# Substitutions in a nanobody against an Hpt domain-containing protein

The target is an Hpt domain-containing protein from Alphaproteobacteria.

Target sequence: MSISPRALERMKELIGGDETVLAEILQSFIDEAEPLAEAVLAAARDGRLDLLGRAAHTIKSSARDFGDAEFAELCAAIEFGSKHGALVDAMESSQLIARGCLTLKEELAAYIGRELNGETT

Starting nanobody, numbered sequentially along the chain: EVQLQESGGGLVQAGGSLRLSCAASGRTFRIRIIGWFRQAPGKEREFVAEIFWNVDKTYYADSVKGRFTISRDNAKNTVYLQMNSLKPEDTAVYYCAAIRWFSDDFGYWGQGTQVTVSS

Predicted complex (target, then binder):
């Protein structure tokens, strides 16, 4: 599971090529990733499958935008299972999503440092 | 957060024109798509037009295509809806709405502005 540079380039095209704006958009996800991961874990601990499914939906959308198709499919499966009462293990599912969300955070931070803040002359 | 504020509504005779404005404030870099919906009395809210926040890419409902034009002024963080050849069936409350990055849904909404087209 990993982000796609091609997907991030398409995001940049949709903002008119502005790398400063792209960095701000990516940083906003980075800032929210840990609270979102904790919310997923808390939803499972509290038996709130409605909240787990909504969080999985949100993270799925982000994973698709970043081109991480495998993580997006995982999020989609957990969203479906939460909505239909078909999750085998809600706590295990929440841990998978939380870990994947934090991995996205790390990969985006590296991309910003490598590709946007390291911009050459 | 993003805040949206509509203006420019009013009463106009059929065949007339009106321009609506939507001023965005707050963390406007979060906006991916911004546009307009309308709701007539007793009807469901319906899509009118949308534009990408940062590029000139637009979409229109079939019922307004050719009569309405959406545009933006990035310096003012404002989106416009130019409504020409207005008809009584265009009478509605018009809402500005936006989709943020990492979302599929219009999650930001203005309070609405009334447009009334008299025959």
């Amino acid at each position: 599971m990993s982000i796609s540079p091609r997907a991030l380039e398409r995001m940049k095209e949709l903002i008119g090529g502005d790398e400063t704006v792209l960095a701000e958009i990516l940083q906003s996800f980075i800032d929210e990733a840990e609270p979102l991961a904790e919310a997923v874990l808390a939803a499972a601990r509290d038996g709130r499958l409605d909240l787990l499914g909504r969080a999985a939906h949100t993270i799925k959308s982000s994973a698709r935008d970043f081109g991480d198709a495998e993580f997006a499919e995982l999020c989609a499966a957990i969203e479906f299972g939460s909505k239909h009462g078909a999750l085998v293990d809600a706590m295990e599912s929440s841990q998978l999503i939380a870990r994947g969300c934090l991995t996205l955070k790390e990969e985006l931070a590296a991309y910003i440092g490598r590709e946007l803040n390291g911009e050459t002359t | 957060e993003v805040q949206l504020q509509e203006s420019g509504g009013g009463l106009v005779q059929a065949g007339g024109s009106l321009r609506l404005s939507c001023a965005a404030s707050g963390r406007t870099f979060r906006i991916r798509i911004i546009g307009w919906f309308r709701q007539a009395p007793g009807k469901e809210r319906e899509f009118v037009a949308e534009i990408f926040w940062n590029v000139d890419k637009t979409y229109y409902a079939d019922s307004v295509k050719g009569r309405f034009t959406i545009s933006r002024d990035n310096a003012k963080n404002t989106v416009y809806l130019q409504m020409n050849s207005l008809k009584p069936e265009d009478t509605a409350v018009y809402y500005c709405a936006a989709i943020r990055w990492f979302s599929d849904d219009f999650g930001y909404w203005g309070q609405g502005t009334q447009v009334t087209v008299s025959s």

All structures and binding effects here are model predictions, and experiments might show something different.

## Positions 33, 57, 99 and 100

Is it a gain or a loss to combine I to T at position 33, K to R at position 57, I to E at position 99 and R to L at position 100? A large loss, by prediction.

The variant cannot be placed reliably on the target. Of the original binder residues, only R100 in CDR3 has a steady contact, a salt bridge to target E32 that leucine cannot make. That may contribute, but no substitution can be singled out. The starting design remains the parent, the best design so far.

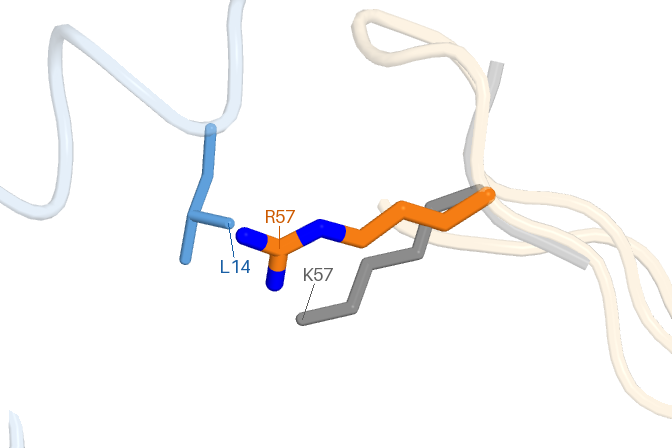
K to R at position 57 near target L14, with the variant overlaid on the parent's pose, the old side chain gray, the new one orange and target residues blue. Here and below, any dashes link polar atoms that lie close in one sampled model; the description keeps to bonds found in a majority of the models.

## N to Y at position 54

Does N to Y at position 54 diminish binding? No; predicted binding is greatly enhanced.

In CDR2, asparagine rests against target I15. Tyrosine keeps that contact and also reaches target V21, so its ring probably covers this hydrophobic patch better than a short polar amide does. This variant becomes the parent.

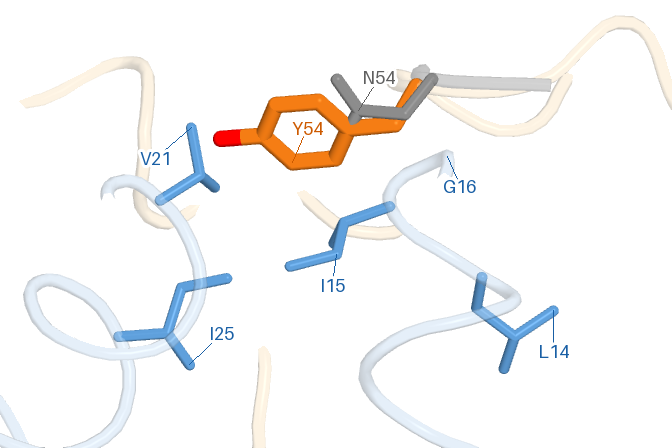
N to Y at position 54, with target L14, I15, V21 and I25.

## F to L at position 102

Would you rate F to L at position 102 as positive, negative or null for affinity? Negative, the model suggests.

In CDR3, F102 nestles among target M11, I25, F29, S62, D65 and F66, with a backbone hydrogen bond to D65. Leucine keeps the bond but loses target M11 and F29, apparently filling the pocket less fully in this loop. Binder F29 also leaves target S28, and binder R100 loses its salt bridge to E32. The parent keeps F102.

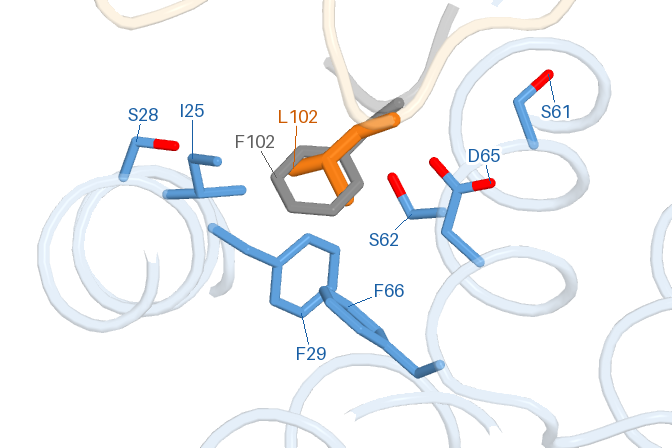
F to L at position 102, with target I25, F29, S62, D65 and F66.

## F to I at position 102

With F to I at position 102, is binding increased, decreased or unchanged? Sharply decreased, as modelled.

Where phenylalanine sits in the pocket, isoleucine yields no trustworthy binding pose. It is as hydrophobic as leucine but branches next to the backbone, which may hinder the loop's fit. It is not adopted.

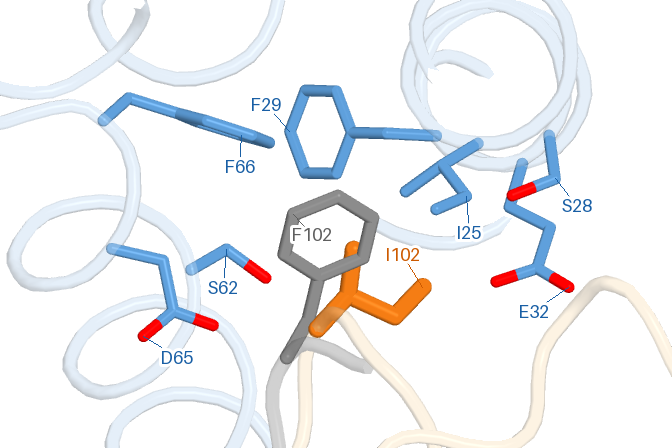
F to I at position 102, with target I25, F29, S62, D65 and F66.

## F to G at position 52

Is G in place of F at position 52 a gain or a loss, in your view? The model sees a heavy loss.

The CDR2 ring lies against target L14, and glycine makes no lasting contact, presumably leaving that leucine uncovered. Binder F29 also loses target S28. A new hydrogen bond from binder D104 to target S61 does not compensate, and F52 stays.

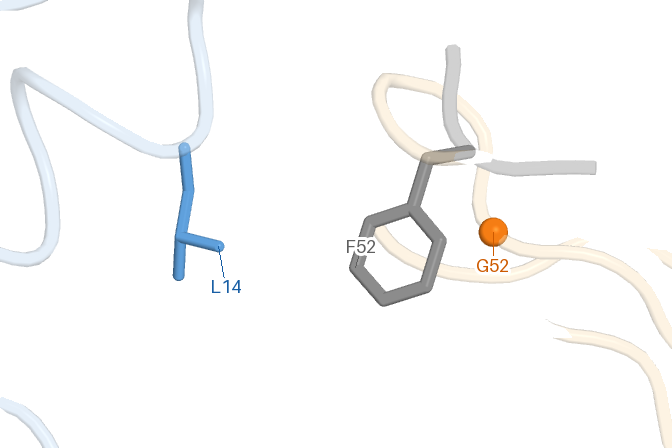
F to G at position 52, with target L14.

## W to I at position 101

Is binding diminished by W to I at position 101? Yes, predicted binding is greatly diminished.

W101 in CDR3 spans target M11, L14, I15 and I25. With isoleucine, the model finds no convincing arrangement of the complex. A broad ring seems necessary to cover these hydrophobic residues together, and the parent retains it.

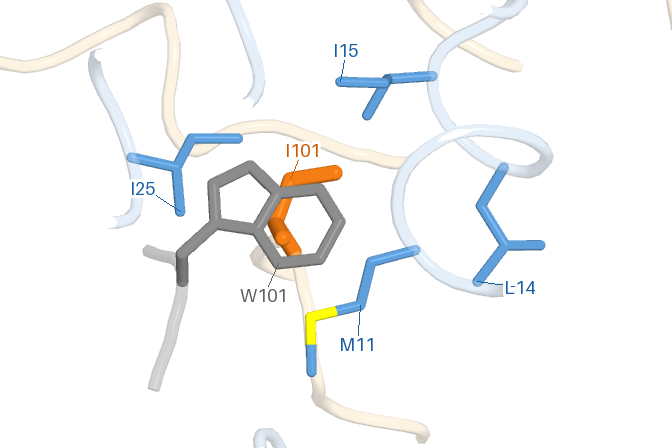
W to I at position 101, with target M11, L14, I15 and I25.

## F to I at position 52

How does F to I at position 52 rate for affinity? Strongly negative, in the prediction.

Isoleucine only grazes target L14, where phenylalanine makes steady contact. Taken with glycine, this suggests that the position needs the ring's reach and shape as well as hydrophobicity. The parent is unchanged.

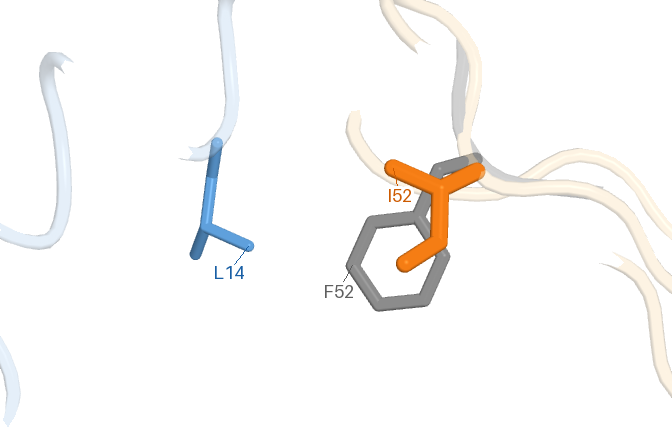
F to I at position 52, with target L14.

## F to L at position 29

How would you classify the effect of F to L at position 29 on binding? Predicted binding is about unchanged.

In CDR1, binder F29 touches target E24, I25 and S28. Leucine keeps only E24, while binder R30 picks up S28. The ring seems dispensable here, perhaps because its neighbor partly fills in. With no clear gain, F29 stays.

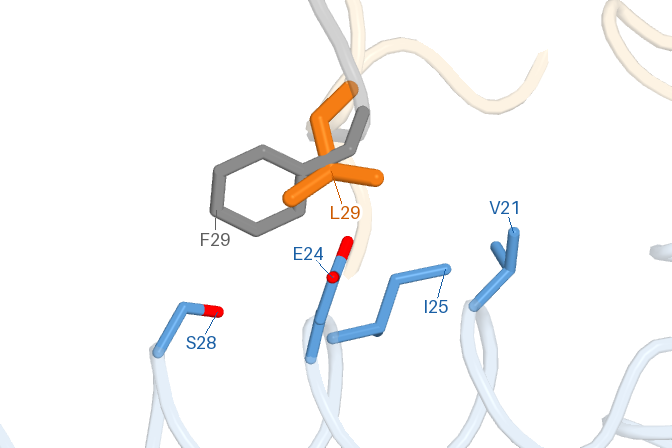
F to L at position 29, with target E24, I25 and S28.

## R to G at position 30

Would you call R to G at position 30 a gain or a loss? Seemingly a loss, as computed.

Glycine removes the CDR1 salt bridge to target E32, and the bridge from binder R100 disappears too. Leaving this acidic residue without its positive partners is the likely cost. The parent keeps R30.

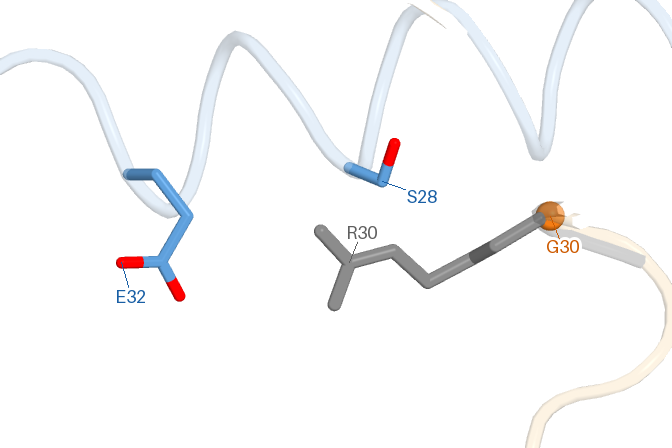
R to G at position 30, with target S28 and E32.

## G to D at position 107

Does G to D at position 107 diminish binding? No; the model predicts that it is enhanced.

Neither residue at this CDR3 position makes steady contact with the target. Elsewhere, binder R27 replaces R100 in a salt bridge to target E32, binder R30 meets target S28, and binder D104 hydrogen-bonds to target S61. The effect is probably indirect, perhaps through loop shape. This variant is the new parent.

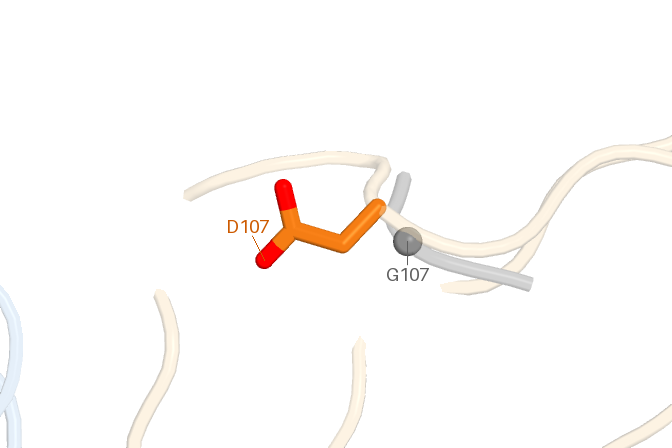
G to D at position 107, with no target residue close enough to draw.

## Positions 29, 52, 57 and 104

How would you rate, together, F to W at position 29, F to Y at position 52, K to F at position 57 and D to T at position 104? Strongly negative for predicted affinity.

No dependable pose emerges. In the parent, binder F29 touches target E24, I25 and S28, binder F52 and, faintly, K57 touch L14, and binder D104 bonds to S61. Bulkier rings could crowd the interface, but the cause cannot be isolated. The set is dropped.

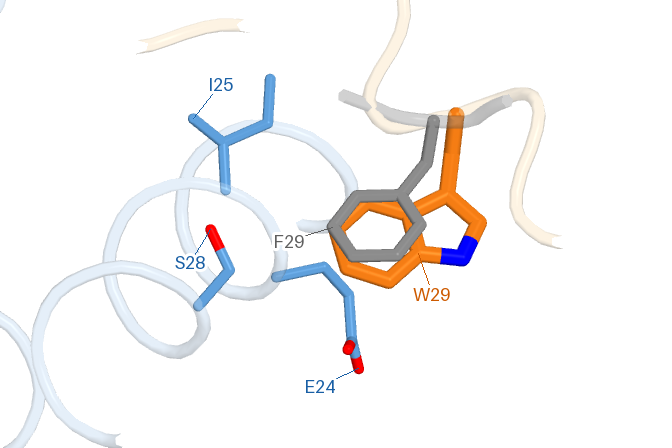
F to W at position 29, with target E24, I25 and S28.

## Positions 99, 102, 103 and 105

Is binding increased, decreased or unchanged by I to E at position 99, F to L at position 102, S to R at position 103 and D to G at position 105? Increased, according to the model.

In CDR3, S103 only brushes target S61 and D65, whereas R103 forms a salt bridge with target E32 and lies along T58. L102 keeps the pocket contacts except M11 and adds a backbone hydrogen bond to target S62. G105 gives up the aspartate's hydrogen bond to target H57, and position 99 remains out of steady contact. Binder D104 trades its S61 bond for contact with H57, and binder R27 releases E32.

Leucine at 102 is unfavorable alone in an earlier parent, so its surroundings appear to matter. No single substitution can take the credit, and all four enter the parent.

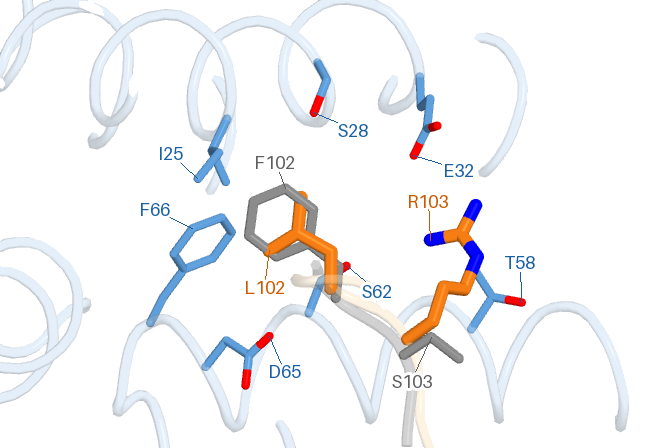
F to L at position 102 and S to R at position 103, with target I25, E32, T58, S62, D65 and F66.

## L to Y at position 102

Is L to Y at position 102 a gain or a loss? Seemingly a loss in predicted binding.

Tyrosine keeps the pocket contacts and hydrogen-bonds to the backbone of target I25, but loses the backbone bond to S62. Binder W101 also loses target I15, and binder R103 loses T58. Accommodating the longer, hydroxyl-tipped ring may displace its neighbors. L102 stays.

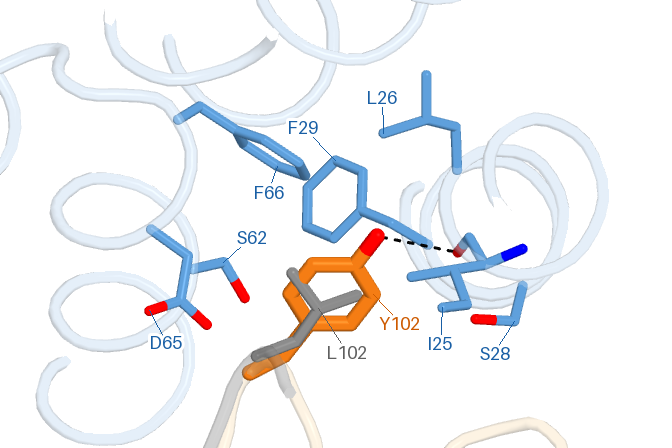
L to Y at position 102, with target I25, F29, S62, D65 and F66.

## D to V at position 104

Is binding diminished with D to V at position 104? Yes, greatly, in the prediction.

Aspartate sits against target H57, while valine touches S61 instead, and binder L102 loses its backbone bond to target S62. A branched hydrophobic residue may suit this polar surface poorly or distort CDR3. The parent keeps D104.

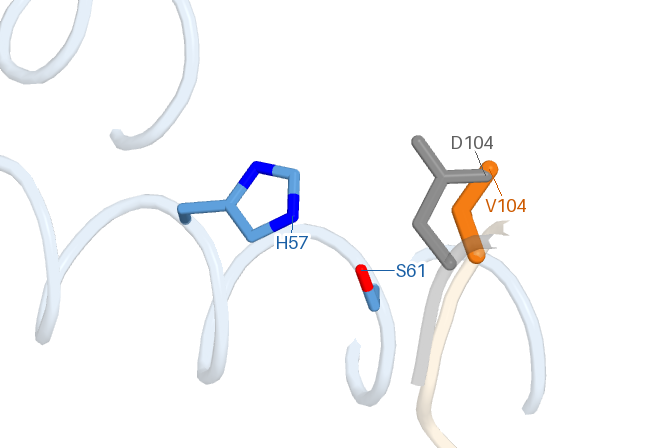
D to V at position 104, with target H57 and S61.

## L to Q at position 102

Is L to Q at position 102 positive, negative or null for affinity? Strongly negative, as modelled.

Glutamine gains a hydrogen bond to target S28 but loses contact with target I25 and F29 and the backbone bond to S62. Binder R103 also leaves target T58. A polar amide seems a poor exchange for hydrophobic contact in this pocket, and it is not kept.

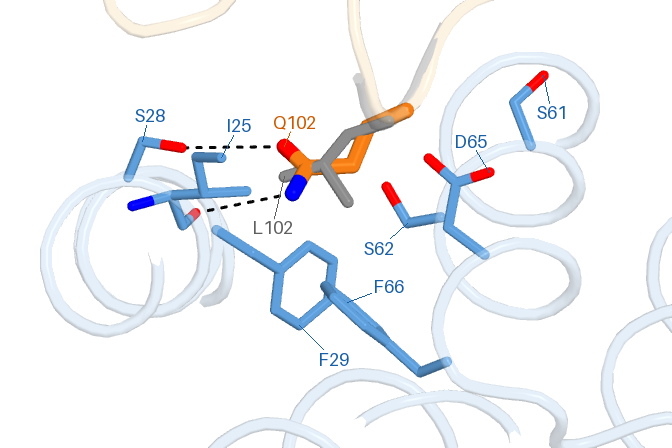
L to Q at position 102, with target I25, S28, F29, S62, D65 and F66.

## Positions 27, 29, 101 and 102

How would you classify binding after R to S at position 27, F to L at position 29, W to M at position 101 and L to H at position 102? Sharply decreased, by prediction.

The nanobody shifts on the target. Binder M101 reaches only target M11 and L14, H102 keeps only D65, and L29 only I25. Position 27 trades a faint touch on target S28 for one on E32. Binder F52 and V55 leave target L14, and binder R103 loses E32. Binder R30 finds target I25, S62 and D65, without rescuing the result. Weaker anchoring at 101 and 102 is a plausible, unisolated cause. The parent stands.

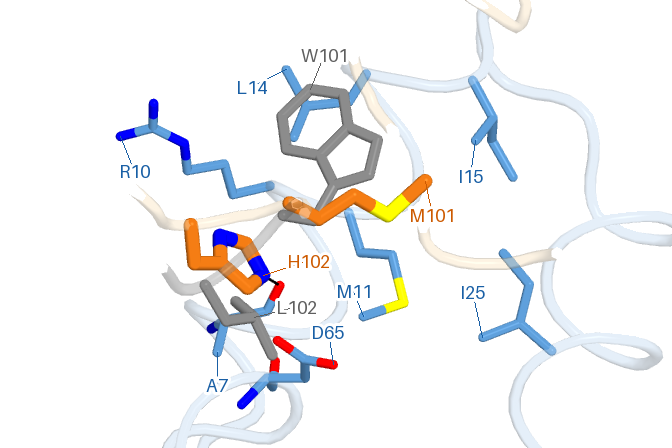
L to H at position 102 and W to M at position 101, with target M11, L14, I15, I25 and D65 and the old binder overlaid on the new pose.

## Y to W at position 54

Is Y to W at position 54 a gain or a loss, in your view? A large predicted loss.

Both rings touch target I15 and V21, so the contacts do not explain the drop. Y54 is retained.

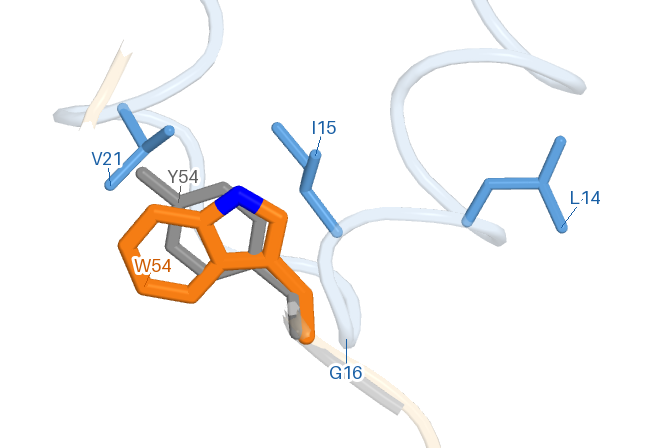
Y to W at position 54, with target L14, I15, G16 and V21.

## What this target wants from a binder

The best design carries Y54, E99, L102, R103, G105 and D107. It is predicted to bind far better than the start, with a confidently modelled interface.

Final sequence: EVQLQESGGGLVQAGGSLRLSCAASGRTFRIRIIGWFRQAPGKEREFVAEIFWYVDKTYYADSVKGRFTISRDNAKNTVYLQMNSLKPEDTAVYYCAAERWLRDGFDYWGQGTQVTVSS

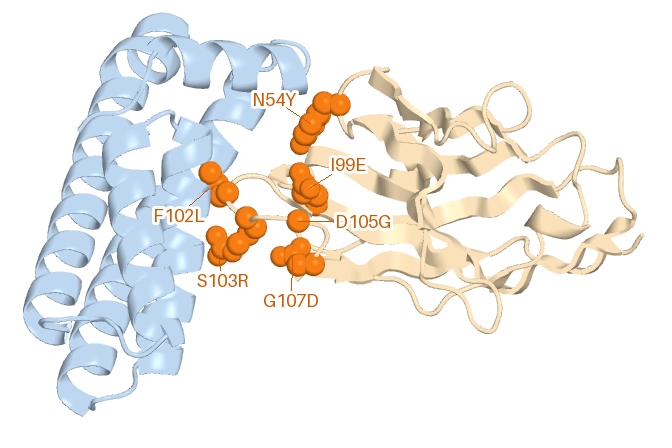
The final complex, with the target pale blue, the binder pale orange and side chains that differ from the start as orange spheres.

The predictions favor broad hydrophobic cover of the target's helices: binder W101 over M11, L14, I15 and I25, F52 with V55 against L14, and Y54 over I15 and V21. Binder position 102 needs a well-fitting hydrophobic side chain beside target I25, F29 and F66, either phenylalanine or, in the remodelled CDR3, leucine, with its backbone bonded to target D65.

They also favor arginine opposite target E32, finally supplied by binder R30 and R103, and aspartate at binder position 104 beside target H57. D107 appears to help indirectly, and binder position 29 tolerates leucine.

The predictions argue against shrinking binder positions 30, 52 or 101, tryptophan at 54, valine at 104, and isoleucine, tyrosine or glutamine at 102. A new hydrogen bond does not appear to repay the loss of good hydrophobic contact.